# A nanobody against the loops of a peptidase C39 domain

A surface built largely from loops poses a mixed chemical problem. On this archaeal peptidase C39 domain-containing protein, exposed hydrophobic side chains lie among glycines, small polar residues and scattered charges. A binder, here a nanobody, has to cover the greasy parts while leaving polar groups with partners or access to water.

Target sequence: MNIRLPYFKQENWYTCGPACLRMVLAFFGVTRTESEVKAACGTTELGTTPMQISAAAQKSGLKSTSVKNANIDDLKQEIKEGKPVIALVDSSYLYGGVSGFGHFIVILGFTDEELVYHDPDVSEGKFMKCKLETFNAAWNATRCWMIKIEKE

Starting nanobody: QVQLVESGGGLVQAGASLRLSCAASGSIDDDDMYIMGWYRQAPGKQRELVAAISSDGANTNYADSVKGRFTISRDRAKNMVYLQMNSLKPEDTAVYYCNFFNREAEDDPESWGQGTQVTVSS

Folding the sequences together gives this model.
Amino acid sequence: MNIRLPYFKQENWYTCGPACLRMVLAFFGVTRTESEVKAACGTTELGTTPMQISAAAQKSGLKSTSVKNANIDDLKQEIKEGKPVIALVDSSYLYGGVSGFGHFIVILGFTDEELVYHDPDVSEGKFMKCKLETFNAAWNATRCWMIKIEKE
Amino acid sequence: QVQLVESGGGLVQAGASLRLSCAASGSIDDDDMYIMGWYRQAPGKQRELVAAISSDGANTNYADSVKGRFTISRDRAKNMVYLQMNSLKPEDTAVYYCNFFNREAEDDPESWGQGTQVTVSS
């Protein structure tokens, strides 16, 4: 079963972090525009940091922490508890192409073999799937950052 | 904090080349994910990203207006970042700023240099 998360496409090439947070905020009943979330994160043309995302979530009244070098079992536990997870990945592992500066996606489900996510940069980027092995490679390339967000 | 000092600006004619340099010093952790870049600001305009390079030098990004003409590079041993600017146009006239962005920062991920003037006459 996948977490039922609304989808919002990022409005700028550098706003994947705010777009991911916007989707998670909406899941918890907090409605914001991308512009409002971008401002709360302090996002620039070079992007957003994991710590900026968790701090912006906290400003919206949610509990949030950013974890570096997280393991897949901790991520799976959040999903089992019905909590979507924002992850920083190297999207070249997912779709090919040239490695960038890191890309945020929202994890909302998994099986023994696959991970289900929203990607704010891809047209029709909702409920995308990849092999867990592929996700692990993409995630390791960016130091296994995950952002945990939940109600107080 | 990271300190950034730009150099290499000047007055040149259209079609010429310049190489900007940025010397970085201070609290730079090579294990962090960071990005270094060049922004520019023309009189009366907003500051805009020109080029950016990842900490390991493997990934770059360029503004559309400079693609094919400008090249960002770095010398990690010397803590230097360079912007090679070829085929300069009057529209490239601006103050150019070096920028450091730490993807793993808890607060205030950016540091800025003081800027160096580039003027391209027709």

Every structure and binding effect described here comes from computation, and none from measurement. Residues are numbered sequentially along each chain, without an antibody numbering scheme. Each mutant is made from, and compared with, the working design, the best nanobody so far. Both chains have a Phe101, so its owner is always named.

## Around the target's Leu46 and Phe101

A52V+F101P+P109V brings a large predicted loss. In the starting complex, the binder's Ala52 rests on the target's Phe101, while the binder's Phe101 lies against target Leu46 and Thr49, and its Pro109 against Thr49. The mutant has no reliable pose. Trading an aromatic ring for proline removes packing surface and constrains the backbone, a plausible cause, though the mutations cannot be separated.

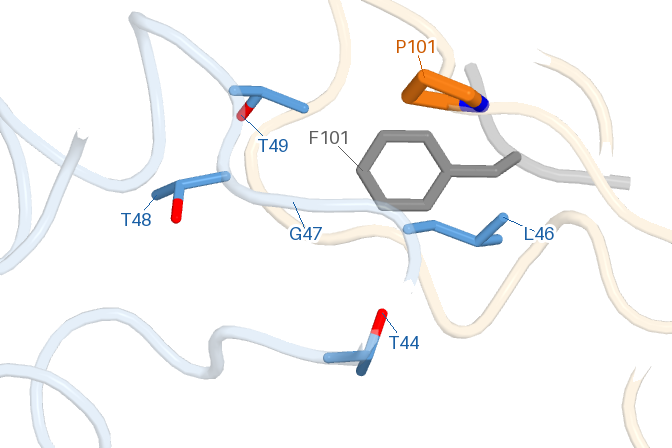
F101P beside target residues Thr44 to Thr49, with the old side chain gray, the new one orange and the target blue. Only one of the repeated predictions is pictured each time, with dashes for its possible hydrogen bonds; only those that persist from model to model count as bonds in the text.

I35V+T60D+N102L is expected to hurt badly, and its placement on the target is uncertain. Binder Thr60 and Asn102 only graze the target, but Ile35 sits against its Leu46 and Phe101. Valine is one carbon shorter and may underfill that space, although either accompanying mutation could also be responsible.

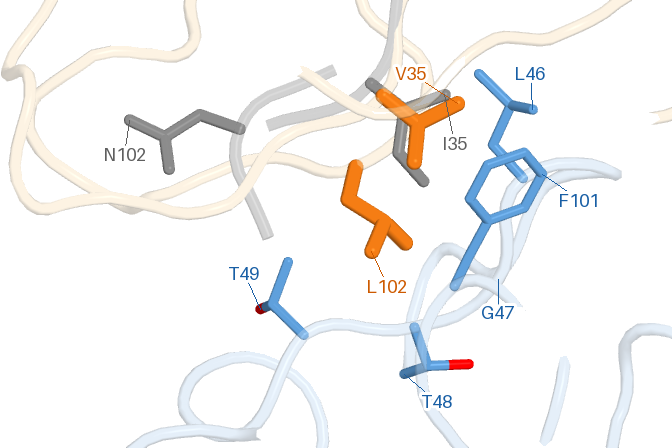
I35V and N102L, overlaid on the earlier pose, with target Leu46, Thr49 and Phe101.

For S54Q+N99S+A105V, the predicted loss is again large, with no dependable complex to inspect. Of the replaced residues, only Ser54 makes substantial contact, against the target's Phe101. Asn99 skims target Leu46, and Ala105 skims Thr49 and Met51. Glutamine may be too long for the serine's place, but that remains a guess.

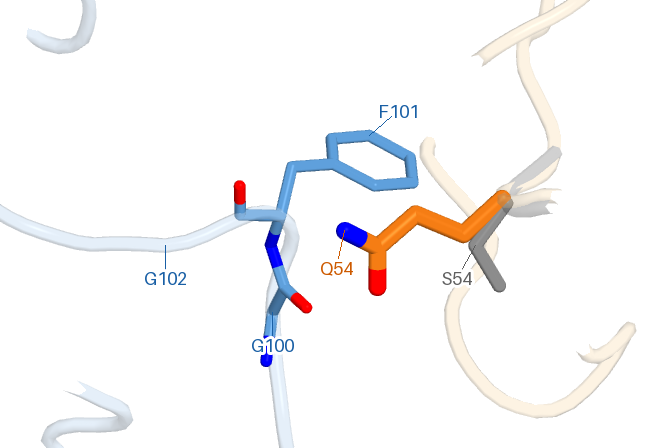
S54Q, overlaid on the earlier pose, with target Gly100, Phe101 and Gly102.

## The CDR1 and CDR2 margins and the CDR3 arginine

D32H gives a predicted gain and enters the working design. Aspartate and histidine alike make only glancing contact with the target's Lys68 and Arg143, so the contacts offer no explanation. Removing one charge from a run of aspartates might ease repulsion within CDR1.

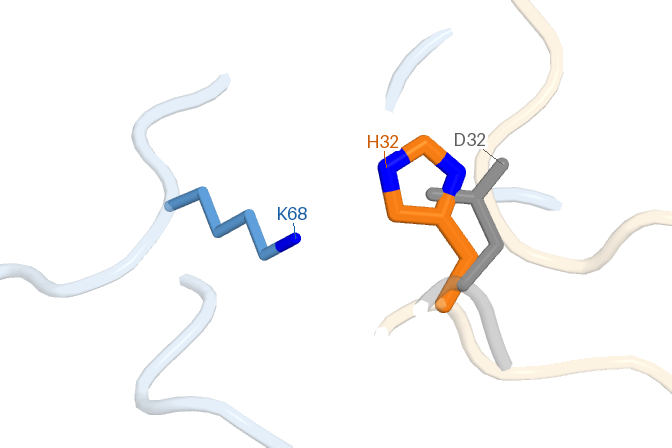
D32H near target Lys68.

N59K is expected to hurt. The binder's Asn59 lies along target Ser99 and Gly100 and hydrogen-bonds to the Gly100 backbone. Lysine keeps the packing and reaches the target's Phe101, but gives up the hydrogen bond, while binder Pro109 loses contact with target Gln52. In this background, the added surface apparently falls short of repaying those losses.

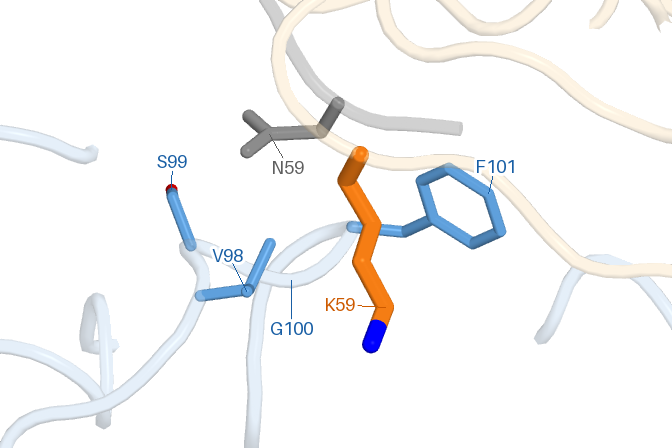
N59K beside target Val98, Ser99, Gly100 and Phe101.

R103V also produces a predicted loss. The binder's Arg103 hydrogen-bonds to the backbone of target Thr48, Phe101 and Gly102, a natural role for a long side chain tipped with donors. Valine merely brushes target Thr49, Pro50 and Leu88. Binder Glu110 gains a hydrogen bond to target Thr44, but binder Ile35 and Leu49 both lose their packing on target Leu46. The cost may thus reflect disturbed packing as well as missing hydrogen bonds.

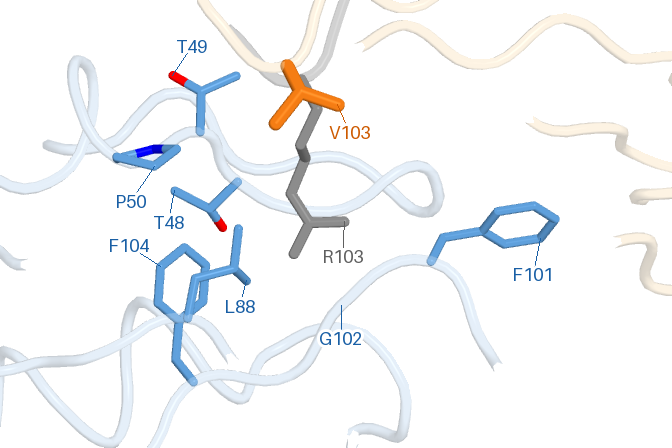
R103V among target Thr48, Leu88, Phe101 and Gly102.

M36F+N59K+N102D is expected to help, and all three mutations are carried forward. Lys59 again trades the hydrogen bond for contact with the target's Phe101. The new Phe36 just reaches target Leu46, and Asp102 stays as marginal to Thr49 as the asparagine was.

Elsewhere, binder Met33 settles onto target Phe101 and Gly102, and Glu104 hydrogen-bonds to target Trp145. Binder Ala52 and Pro109 lose their packing on target Phe101 and Gln52, respectively. Since N59K alone is unfavorable, the benefit probably depends on one or both companions, perhaps through a shift in the binder's loops.

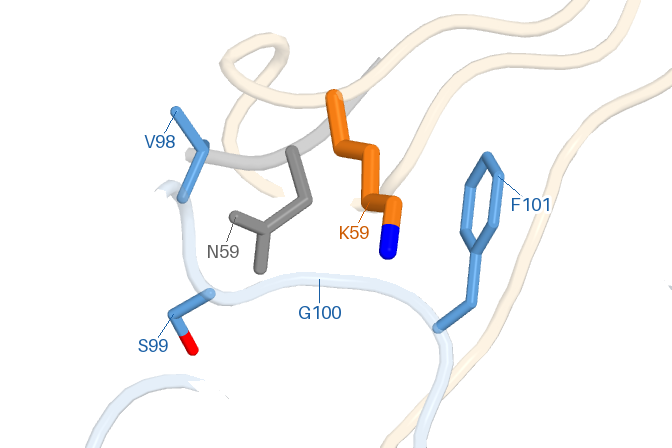
N59K in the triple mutant, with target Ser99, Gly100 and Phe101.

With S55K+A58R comes a further predicted gain, and both join the working design. Position 55 makes no lasting contact before or after, and Arg58 only skirts target Val98, where alanine skirted Val98 and Ser99. The new interactions arise at other binder residues: Lys59 packs on target Ser99, Phe101 on target Thr44, and Arg103 hydrogen-bonds to the backbone of target Leu46. Any benefit from the added positive charges therefore seems indirect.

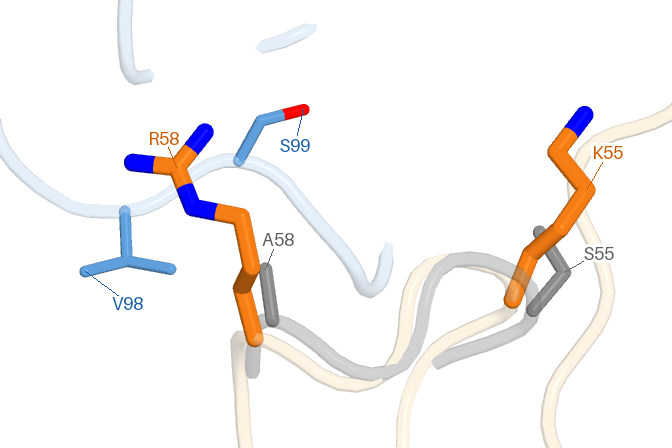
A58R and S55K near target Val98 and Ser99.

## The hydrophobic center and its neighbors

A52F+E110I carries a large predicted loss. Ala52 by now only lightly touches the target, whereas phenylalanine packs on target Val98 and Phe101. Ile110 abandons the glutamate's contact with target Thr44. Binder Met33, Ile35 and Tyr39 also lose their packing on target Gly102, Leu46 and Glu45, respectively. The ring may gain its contacts by wedging the surfaces apart, though E110I could share the blame.

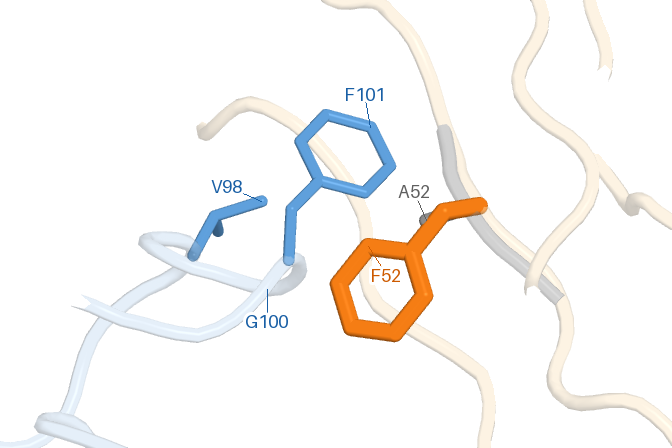
A52F, with the old binder overlaid on the new pose, beside target Val98, Gly100 and Phe101.

I35V+F101W+E110D is expected to hurt severely and yields no trustworthy pose. In the working design, the binder's Phe101 lies along the target from Thr44 to Thr49, Glu110 also meets Thr44, and Ile35 bridges target Leu46 and Phe101. Enlarging the ring while shortening the other two side chains may spoil a close fit.

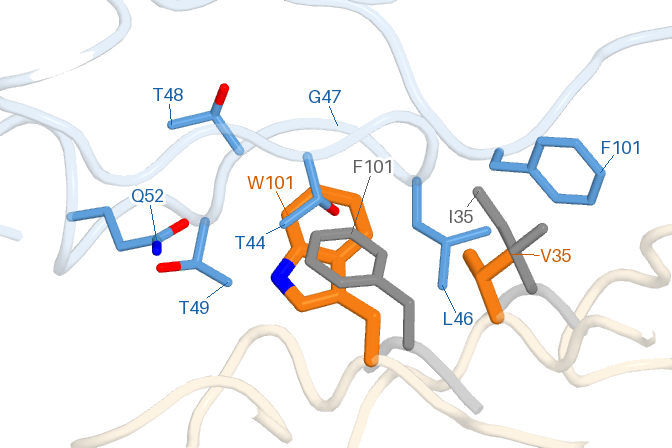
F101W and I35V with target Thr44, Leu46, Thr49 and Phe101.

R103M leaves predicted binding essentially unchanged and is not adopted. Methionine gives up arginine's backbone hydrogen bonds but keeps the contact with target Leu88 and adds Gly102 and Phe104. Binder Glu106 gains a salt bridge to target Lys68 and packs on Trp145, while Glu104 shifts from target Arg143 and Trp145 toward Thr142. Hydrophobic packing and rearranged acidic contacts appear able to replace the arginine's bonds.

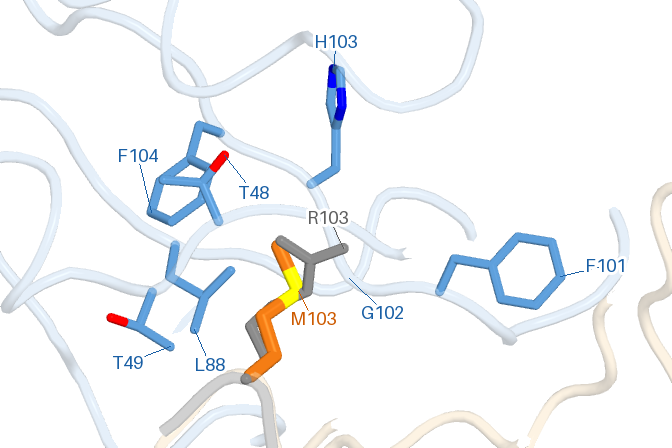
R103M among target Thr48, Leu88, Gly102 and Phe104.

A large predicted loss follows I35F+K59F+A105T, for which no convincing pose emerges. Ile35 and Lys59 both touch the target's Phe101, so two new rings there could crowd it. Ala105 is peripheral, but its contribution is not isolated.

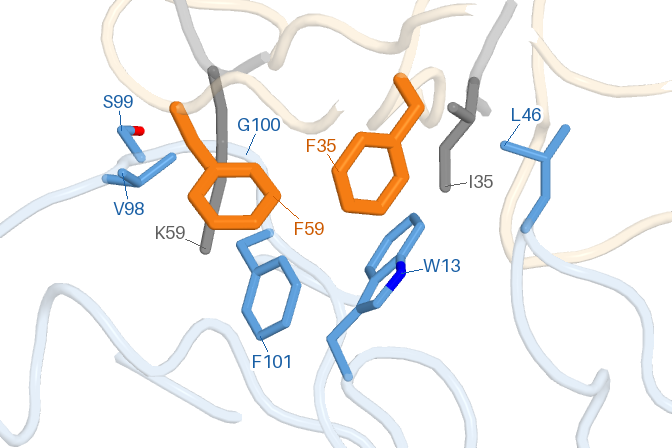
K59F and I35F with target Trp13, Leu46, Gly100 and Phe101.

## The CDR1 face and its surroundings

Y34P+D56W is expected to hurt. Proline loses the tyrosine's faint contact with target Gly100, and tryptophan engages target Ser99 no more than aspartate does. Binder Met33 leaves target Phe101 and Gly102, and Asp31 exchanges its backbone hydrogen bond to target Arg143 for simple packing. New contacts from binder Tyr39 to Leu46 and Arg58 to Val98 apparently do not compensate. Because the losses cluster in CDR1, distortion by proline is a reasonable suspicion.

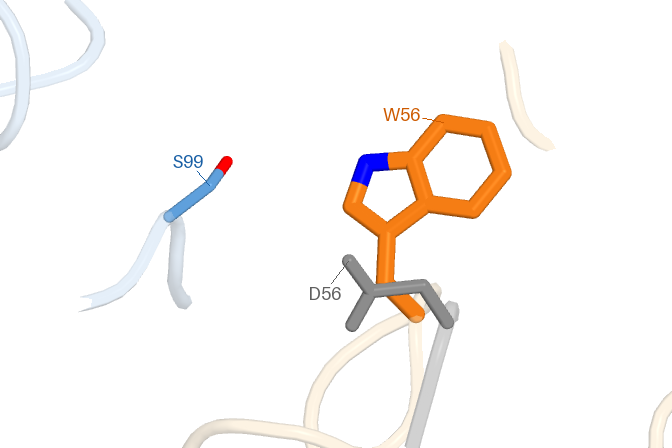
D56W near target Ser99.

H32Y+M33T+R103V is predicted to be roughly neutral, so the working design stands. Tyr32 turns a passing contact with target Lys68 into a hydrogen bond. Thr33 hydrogen-bonds to target Arg143, replacing methionine's packing on target Phe101, Gly102 and Thr142. Val103 retains contact with target Leu88 but none of arginine's hydrogen bonds, and binder Glu106 forms a salt bridge to Lys68. These polar gains may offset the valine, which alone is unfavorable in an earlier background.

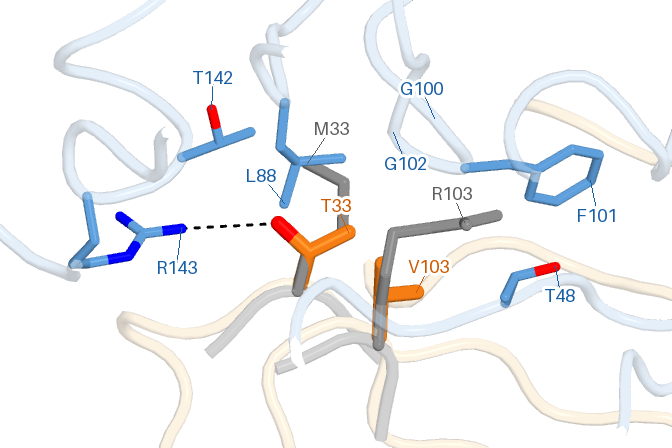
R103V and M33T with target Leu88, Phe101, Gly102 and Arg143.

M33V+R103T results in a large predicted loss, leaving the binding mode unresolved. Both Met33 and Arg103 reach the target's Phe101, and both become short, branched residues. The preceding mutant tolerates similar shortening, so size alone is not the explanation. The absence of Thr33 and Tyr32 as hydrogen-bond partners may matter.

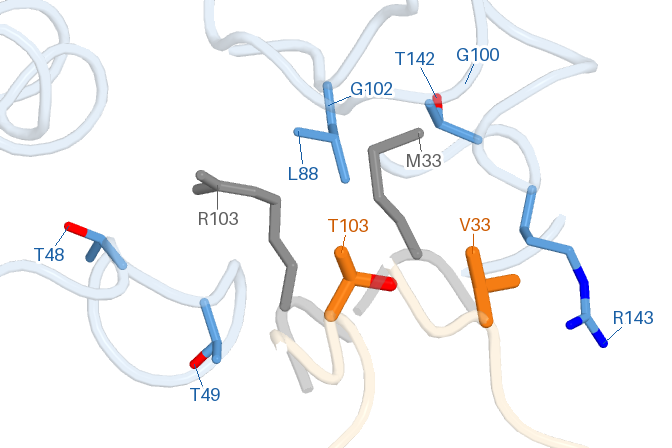
R103T and M33V with target Thr48, Leu88, Gly102 and Arg143.

I35Q by itself causes a large predicted loss. Glutamine still lies against target Leu46 and Phe101, but it brings a polar amide to hydrophobic surfaces that probably cannot repay its lost water. The binder also loses the Asp31 hydrogen bond to target Arg143, Tyr39 packing on Glu45 and Lys59 packing on Ser99. Touching the same residues does not amount to matching their chemistry.

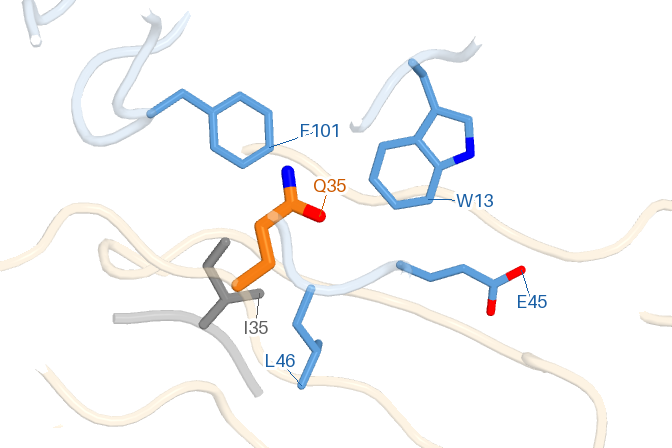
I35Q with target Trp13, Glu45, Leu46 and Phe101.

## The whole interface

The best design combines D32H+M36F+S55K+A58R+N59K+N102D. It shows a large predicted gain over the start, and its interface is modelled with confidence.

Final nanobody: QVQLVESGGGLVQAGASLRLSCAASGSIDDDHMYIFGWYRQAPGKQRELVAAISKDGRKTNYADSVKGRFTISRDRAKNMVYLQMNSLKPEDTAVYYCNFFDREAEDDPESWGQGTQVTVSS

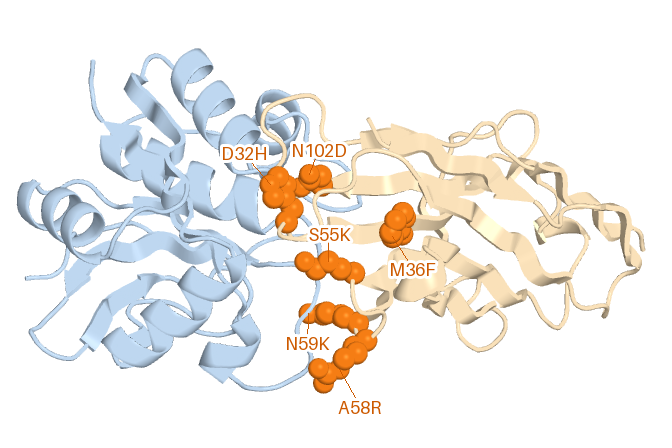
The final complex, with the target pale blue, the binder pale orange and the mutated side chains as orange spheres.

The predictions favor a closely fitted hydrophobic center. Binder position 35 prefers isoleucine against the target's Leu46 and Phe101, as I35Q shows most directly. The binder's Phe101 covers the loop from Thr44 to Thr49, and small residues remain at 52 and 54, although replacements at these three positions appear only in combinations. Framework Leu49, never varied, lies against target Trp13, Glu45 and Leu46.

Around this center, more than one chemistry serves. Position 103 accepts arginine for backbone hydrogen bonds or methionine for packing, while shorter residues seem to need compensation. Met33 packs on the target's Phe101 and Gly102, with threonine tolerated in one combination. Glu104 pairs with target Arg143 and Trp145, and Lys59 is favored only in company.

The computed gains come with changes at the margins, including less negative charge in CDR1 and more positive charge in CDR2. The predictions argue against a polar residue at 35, prolines at 34 or 101, and extra bulk around the target's Phe101.